# Side-chain choices in a minibinder for the NrdR ATP-cone domain

The target is the ATP-cone domain of the transcriptional repressor NrdR from Bifidobacterium animalis subsp. lactis. The site is mostly helical, with strands and loops along its edge.

Target sequence: LLVKKRSGNVEQFDRNKVIAGVRKACQGRPIHEDDLKRLGQQVEEDLRARGVAQVPSDEVGKAILRPLKDLDEVAYLRFASVYQNFEDLED

The starting minibinder has 63 residues and meets the site with two helices and a C-terminal tail.

Starting sequence: MTSEQKLSEAMKAFTAQDNIVMAARREGSPRGREIERAAIAIMEGNRPELIDLFDDVMVGEDQ

Structure prediction before any mutation:
Amino acid sequence: LLVKKRSGNVEQFDRNKVIAGVRKACQGRPIHEDDLKRLGQQVEEDLRARGVAQVPSDEVGKAILRPLKDLDEVAYLRFASVYQNFEDLED
Amino acid sequence: MTSEQKLSEAMKAFTAQDNIVMAARREGSPRGREIERAAIAIMEGNRPELIDLFDDVMVGEDQ
Repeated sequence: LLVKKRSGNVEQFDRNKVIAGVRKACQGRPIHEDDLKRLGQQVEEDLRARGVAQVPSDEVGKAILRPLKDLDEVAYLRFASVYQNFEDLED
Repeated sequence: MTSEQKLSEAMKAFTAQDNIVMAARREGSPRGREIERAAIAIMEGNRPELIDLFDDVMVGEDQ
């Protein structure tokens, strides 16, 4: 499974890297490593179940939202706030 | 600094502003609304760097 970055570079999917990023978004929240590992596994299963060879990095971020909301709503809102619809304004 | 360290610092700043937003909303006063607006503006200014850092950390760094 490959992931295409916004820069255009393509990298191999690695759930441990996804967990690392989510961990940073969850700073100060009562979230255990076991929860992060489960979230990373759920994200990987979601993406691989789509039956495609490559996903854009936006889809990796979107795949995090649902399991993160179930885990900690404050962490979810932080992560969602980073990715909200301001891309049009950034142009 | 590594991309993970940069992300950690940027998320600290973002989270601090988000906490200010939540506290200002609980107050519900005209001063609270002004504080909320200022914090949201800072968060919006920081988002482009955060998005790039998340790409680097969660997917992989460019060479």

Every structure and every effect on binding here comes from computation, with no experiment behind it. Each candidate is built from, and compared with, the best design so far, which I call the parent. Mutations are always in the binder.

## The helix 1 edge and the aromatic positions

The first candidate is E4K. Binder Glu4, in helix 1, only grazes the target's Ala20 and Lys24. With this mutation, the complex is predicted to be far less stable. No reliable binding mode emerges, possibly because a positive charge now sits beside the target's positive Lys24.

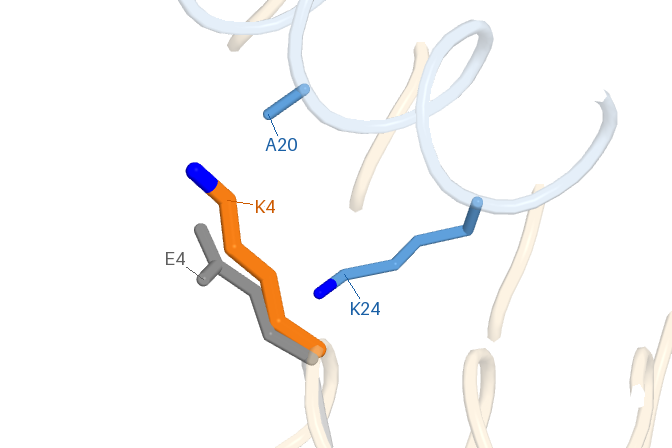
E4K overlaid on the parent's pose near target Ala20 and Lys24, with the old side chain gray, the new one orange and target residues blue. In every panel, a dashed line is a polar contact in that particular model; the text counts only contacts that most of the models share.

F54I changes a helix 2 phenylalanine that rests against the target's Gly21, Ala25, Phe79, Val82 and Tyr83. In silico, affinity drops far below the parent's, and the binder cannot be placed with confidence. Isoleucine is hydrophobic too, but its branched shape probably cannot stand in for a flat ring.

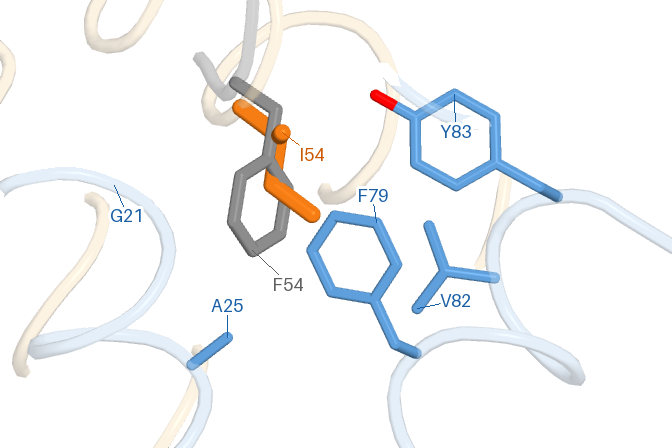
F54I with target Gly21, Ala25, Phe79, Val82 and Tyr83.

In F14L, the residue replaced is a helix 1 phenylalanine touching the target's Ser81 and Val82. This binder is expected to bind much less strongly, and it has no dependable docked structure. Leucine may offer too little surface to cover this patch.

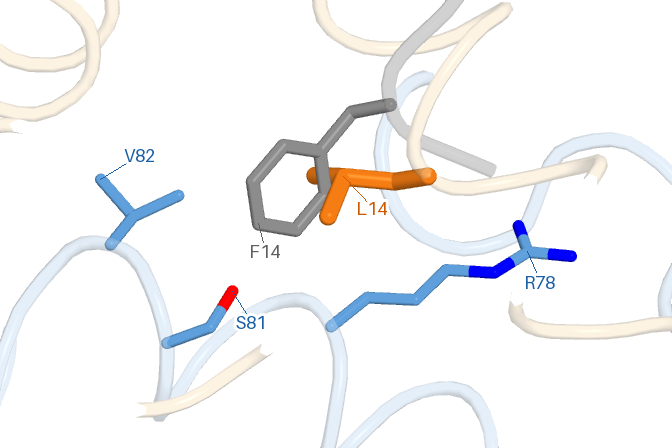
F14L with target Arg78, Ser81 and Val82.

F14W replaces the same ring, again over target Ser81 and Val82. Assuming the binder acquires it, the modelled complex is more stable. Trp14 keeps both contacts, hydrogen-bonds to Ser81 and reaches target Phe86, although binder Met58 loses touch with target Phe79. The indole's larger face and its NH donor likely explain the gain. F14W becomes the parent.

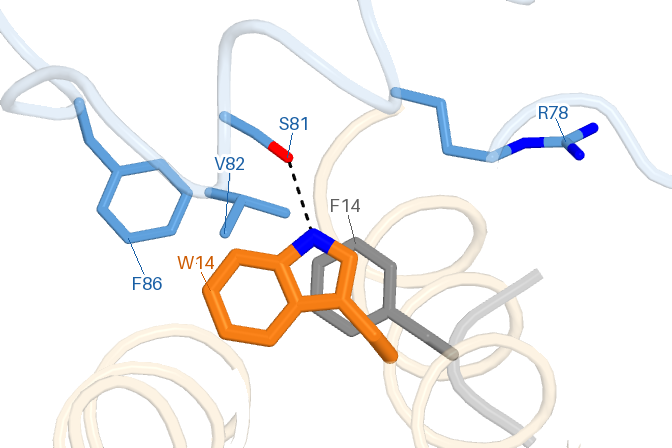
F14W with target Arg78, Ser81, Val82 and Phe86.

## Along the two binder helices

M43Y/D52M/D55Y alters helix 2. Met43 leans on target Phe86, and Asp52 brushes target Arg6. Asp55 lies against target Lys5 and hydrogen-bonds to target Ser57 and the Arg6 backbone. Computed affinity declines sharply, with no trustworthy pose. Removing two acids beside basic target residues is a plausible cause, but the three mutations cannot be separated.

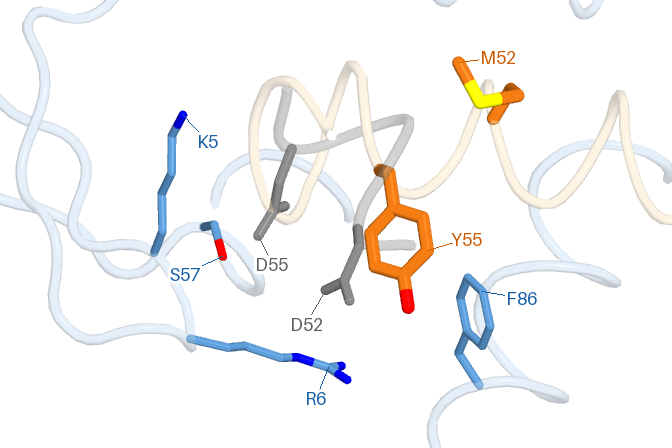
D55Y and D52M with target Lys5, Arg6, Ser57 and Phe86.

D18L concerns a helix 1 aspartate that makes only glancing contact with target Arg78. The mutant is predicted to bind much more strongly. Leu18 nestles against the target's Leu77, Arg78 and Ser81. Binder Met22 now reaches target Leu77, and binder Arg25 hydrogen-bonds to the target's Phe86 backbone. Binder Phe54 picks up target Gly21 and lets go of Ala25.

An acid near an arginine looks attractive, but arginine also has a hydrocarbon stem. Together with the target's Leu77, that stem seems to offer a surface better suited to leucine. D18L is carried forward alongside F14W.

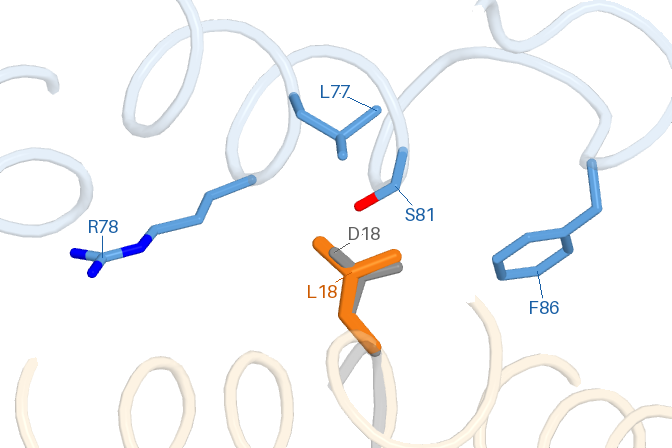
D18L with target Leu77, Arg78, Ser81 and Phe86.

## Helix 2 and its neighbors

F54W returns to binder Phe54, which in this parent contacts the target's Gly21, Phe79 and Val82. The complex comes out far less stable in the model. Trp54 keeps Gly21 and Phe79 but trades Val82 for Ala25. Binder Met11 also loses target Ala25, and binder Val57 loses target Ala20. The larger ring appears to crowd its neighbors, which suggests a site fitted closely to phenylalanine.

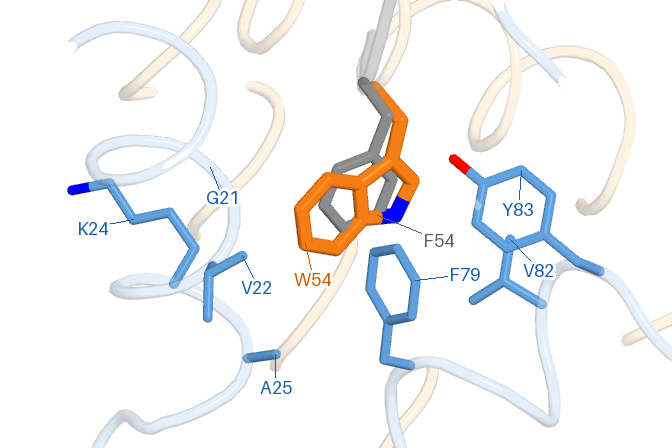
F54W with target Gly21, Ala25, Phe79, Val82 and nearby residues.

V59A acts at the end of helix 2, where valine meets the target's strand residues Val3, Lys5 and Glu11. Predicted affinity falls well below the parent's. Ala59 still touches Val3 and Lys5 but no longer reaches Glu11, and a new contact between binder Met58 and target Lys17 does not compensate. Valine's two methyl groups probably fill space that alanine leaves empty.

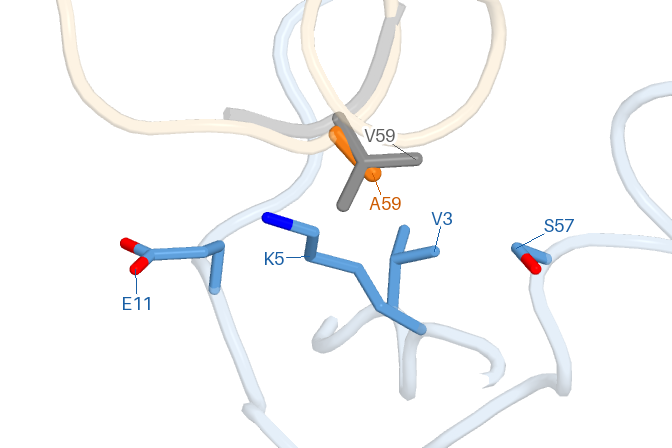
V59A with target Val3, Lys5, Glu11 and Ser57.

Next is I40T/M43D/V57T. Binder Ile40 and Met43 both sit against target Phe86, while Val57 covers target Ala20. Binding is expected to be much weaker, and no convincing complex forms. Each mutation puts a polar group at a nonpolar contact, so any or all could be responsible.

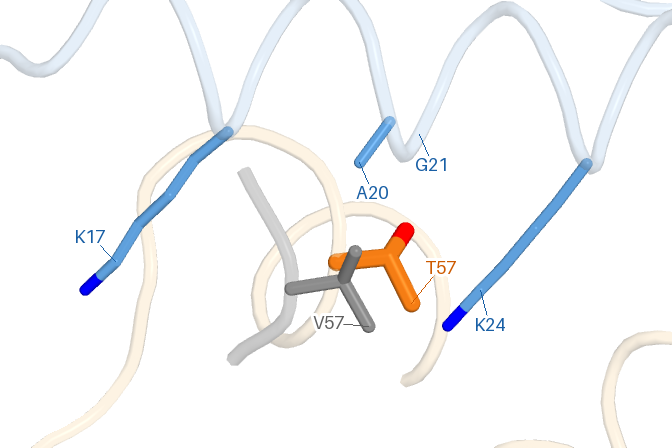
V57T with target Lys17, Ala20, Gly21 and Lys24.

## The rim of helix 1

In K12A/T15S/M22V, Lys12 skims target Gln27, Thr15 contacts target Arg78, and Met22 contacts target Leu77. With these mutations, the modelled complex is about as stable as before. Ala12 still skims Gln27, Ser15 keeps Arg78, and Val22 only grazes the target's Leu77 and Asp91. Binder Arg25 gains a hydrogen bond to the target's Leu89 backbone. These positions look tolerant, though small effects could be cancelling. The parent stays unchanged.

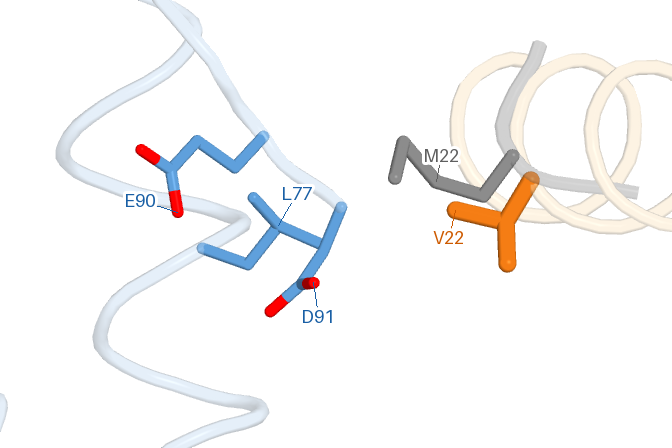
M22V with target Leu77, Glu90 and Asp91.

## The central groove and its flanks

E4R/E44Q/F54V spans both helices. Binder Glu4 by now forms a salt bridge with target Lys24, Glu44 lies against target Phe86, and Phe54 covers the target's Gly21, Phe79 and Val82. In silico, affinity declines steeply and the pose is uncertain. The charge reversal resembles E4K and the lost ring resembles F54I, so either might suffice. Nothing can be concluded about E44Q.

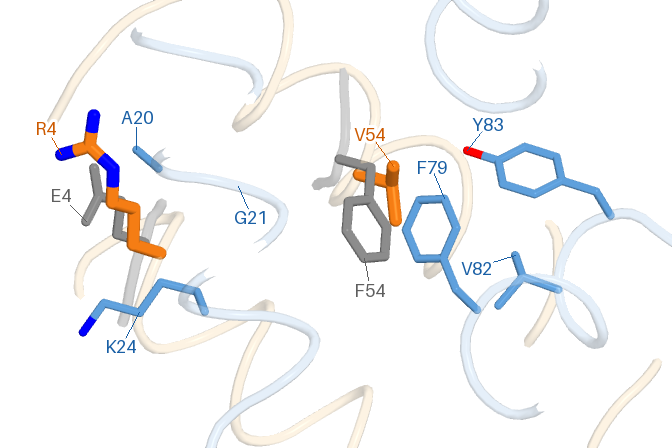
F54V and E4R with target Gly21, Lys24, Phe79, Val82 and nearby residues.

M58Y replaces a helix 2 methionine tucked among the target's Val18, Gly21, Ile64 and Phe79. This candidate is predicted to bind far less strongly, and the model finds no credible placement for it. A rigid ring with a hydroxyl tip presumably cannot follow a flexible methionine into this hydrophobic pocket.

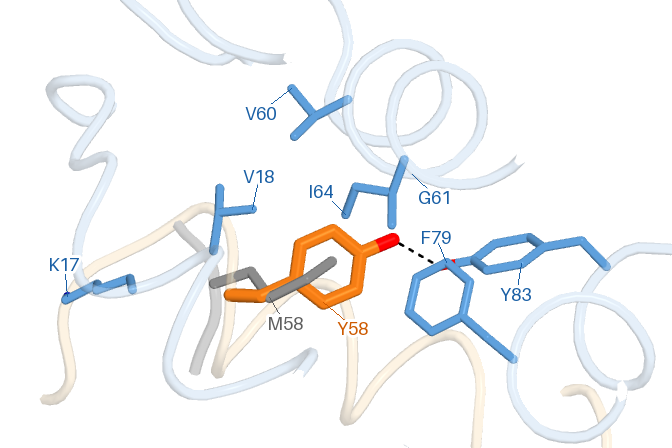
M58Y with target Val18, Ile64, Phe79 and nearby residues.

F54G removes the side chain that faces the target's Gly21, Phe79 and Val82. The computed complex is much less stable, with no well-defined binding mode. Glycine would leave a cavity and also tends to weaken helices. Since isoleucine and tryptophan fare badly too, both size and shape seem to matter here.

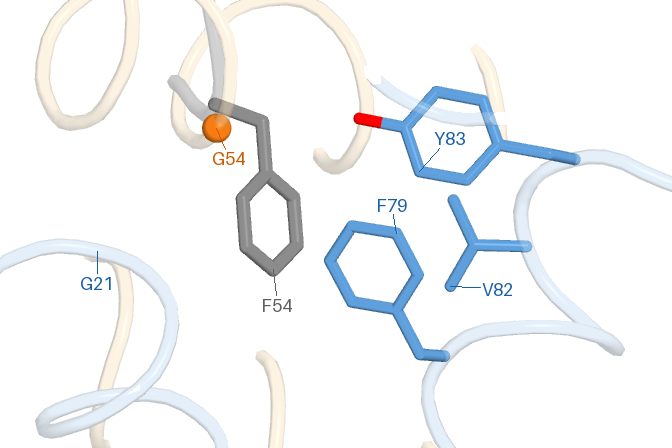
F54G with target Gly21, Phe79, Val82 and Tyr83.

S8A/M43Y/D56V changes a serine hydrogen-bonded to target Gln27, the methionine on target Phe86, and an aspartate salt-bridged to target Lys5. Predicted affinity ends up far below the parent's, and the docking is unreliable. Two polar interactions are given up at once, which may explain it. M43Y appears for a second time, but never alone, so its own effect is unknown.

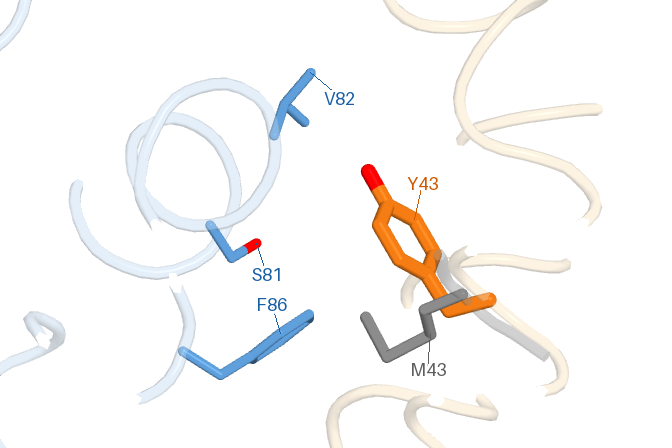
M43Y overlaid on the parent's pose, with target Ser81, Val82 and Phe86.

M58I revisits the methionine among the target's Val18, Gly21, Ile64 and Phe79. The binder is expected to bind less strongly with this mutation. Ile58 retains only Val18, and binder Phe54 loses target Gly21. Isoleucine is shorter and branches near the backbone, so it probably cannot reach as deep. Read with M58Y, this suggests a pocket that prefers a long, slender chain.

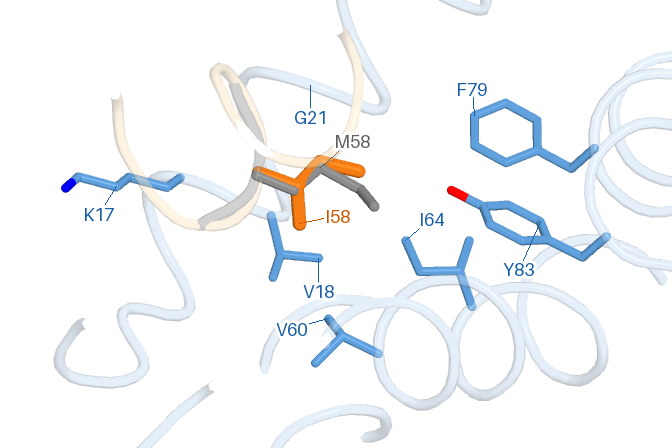
M58I with target Val18, Gly21, Ile64, Phe79 and nearby residues.

## Around the target's lysines

In S8D/E9I/P30E, binder Ser8 hydrogen-bonds to target Gln27, while Glu9 in helix 1 and Pro30 in helix 2 have no persistent target contact. Given these mutations, the complex is predicted to be more stable. Asp8 lies against target Lys24 and forms a salt bridge with it, and binder Lys12 settles against target Gln27. Ile9 and Glu30 make no lasting contact with the target.

The new charge pair is the most visible explanation, but the other mutations could act through the binder's own fold, and none is tested alone. All three pass into the new parent.

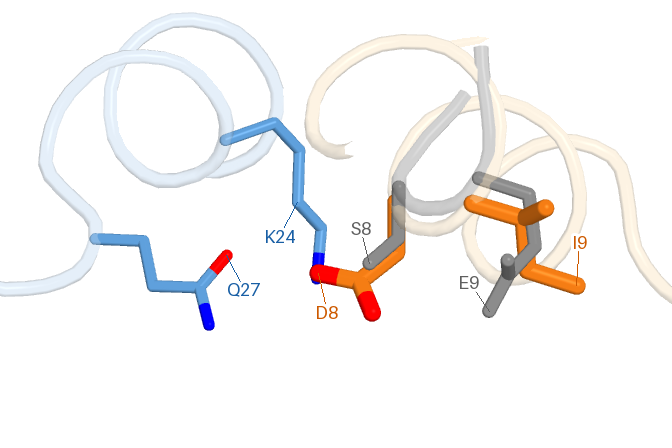
S8D and E9I with target Lys24 and Gln27.

R47L/D55E/V59A changes three helix 2 residues. Arg47 touches target Val82 and hydrogen-bonds to the target backbone at Ser81, Val82 and Gln84. Asp55 lies against target Lys5 and Arg6, forms a salt bridge with Arg6, and hydrogen-bonds to its backbone and to target Ser57. Val59 meets the target's Val3, Lys5 and Glu11. Computed affinity declines greatly.

Leu47 still touches Val82, but its side chain cannot make hydrogen bonds. Glu55 preserves the polar interactions, while Ala59 keeps only Val3. Binder Glu4, Ile51 and Gly60 also lose their links to target Lys24, Tyr83 and Lys5, respectively. V59A is already costly alone, so the price of R47L is unclear.

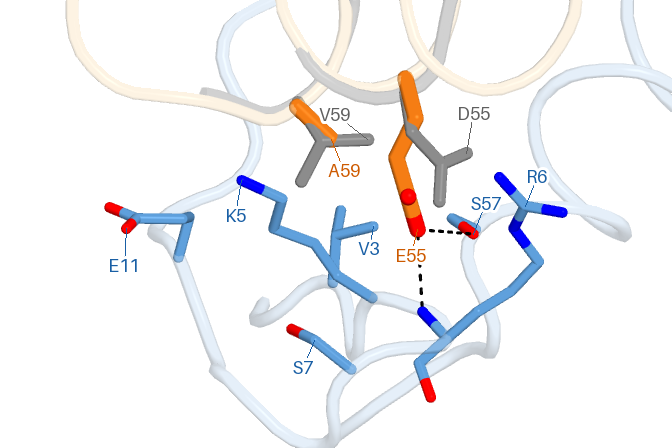
D55E and V59A with target Val3, Lys5, Arg6, Ser7, Glu11 and Ser57.

M11A involves a helix 1 methionine lying across the target's Lys24, Ala25 and Arg78. The mutant is predicted to bind much less strongly. Ala11 touches only Lys24. Farther away, binder Gly60 and Asp62 lose their bonds to target Lys5, and Asp62 also loses its hydrogen bond to target Ser7. Methionine likely braces helix 1 between two target helices, though the local contacts do not explain why the tail loosens.

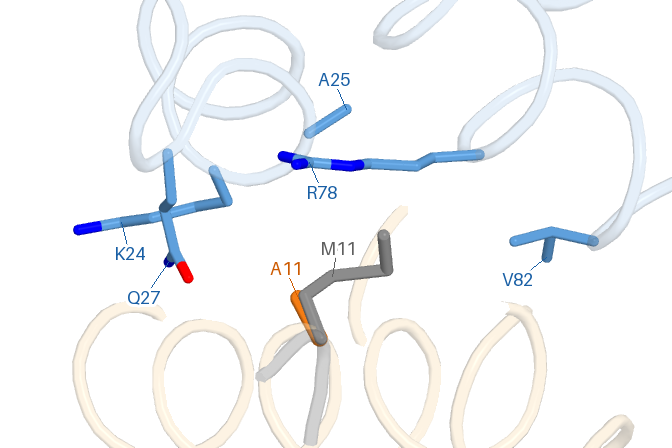
M11A with target Lys24, Ala25, Gln27, Arg78 and Val82.

## What the target wants from a binder

The best design overall carries S8D/E9I/F14W/D18L/P30E. Its interface is modelled with confidence, and it is predicted to bind far better than the starting design.

Final sequence: MTSEQKLDIAMKAWTAQLNIVMAARREGSERGREIERAAIAIMEGNRPELIDLFDDVMVGEDQ

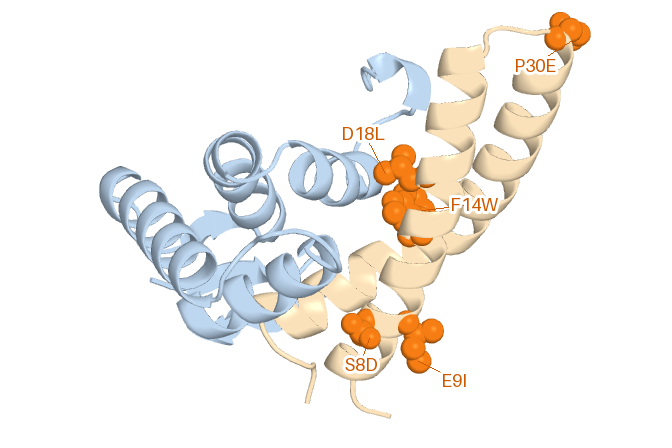
The final complex, with the target pale blue, the binder pale orange and side chains that differ from the start as orange spheres.

The predictions favor a closely fitted hydrophobic center. Binder position 54 wants phenylalanine against the target's Gly21, Phe79 and Val82, and position 58 wants methionine reaching toward target Ile64. Binder Met11 and Val59 both need more bulk than alanine provides. Over the target's Leu77 to Phe86 stretch, the preferred residues are tryptophan at binder position 14 and leucine at 18.

Around that center, the models lean toward acids facing the target's basic residues: binder Glu4 and Asp8 at Lys24, and binder Asp55, Asp56 and Asp62 at Lys5 and Arg6. Binder Arg47 adds hydrogen bonds to the target backbone. Of these polar positions, only Glu4 is tested alone, so the rest are less certain. Binder positions 12, 15 and 22 appear to accept smaller side chains.

The predictions argue against placing a positive charge beside target Lys24, shrinking the hydrophobic anchors, or forcing larger rings into binder positions 54 and 58. They also caution against treating hydrophobic residues as interchangeable, since tryptophan is favored at position 14 and strongly disfavored at 54.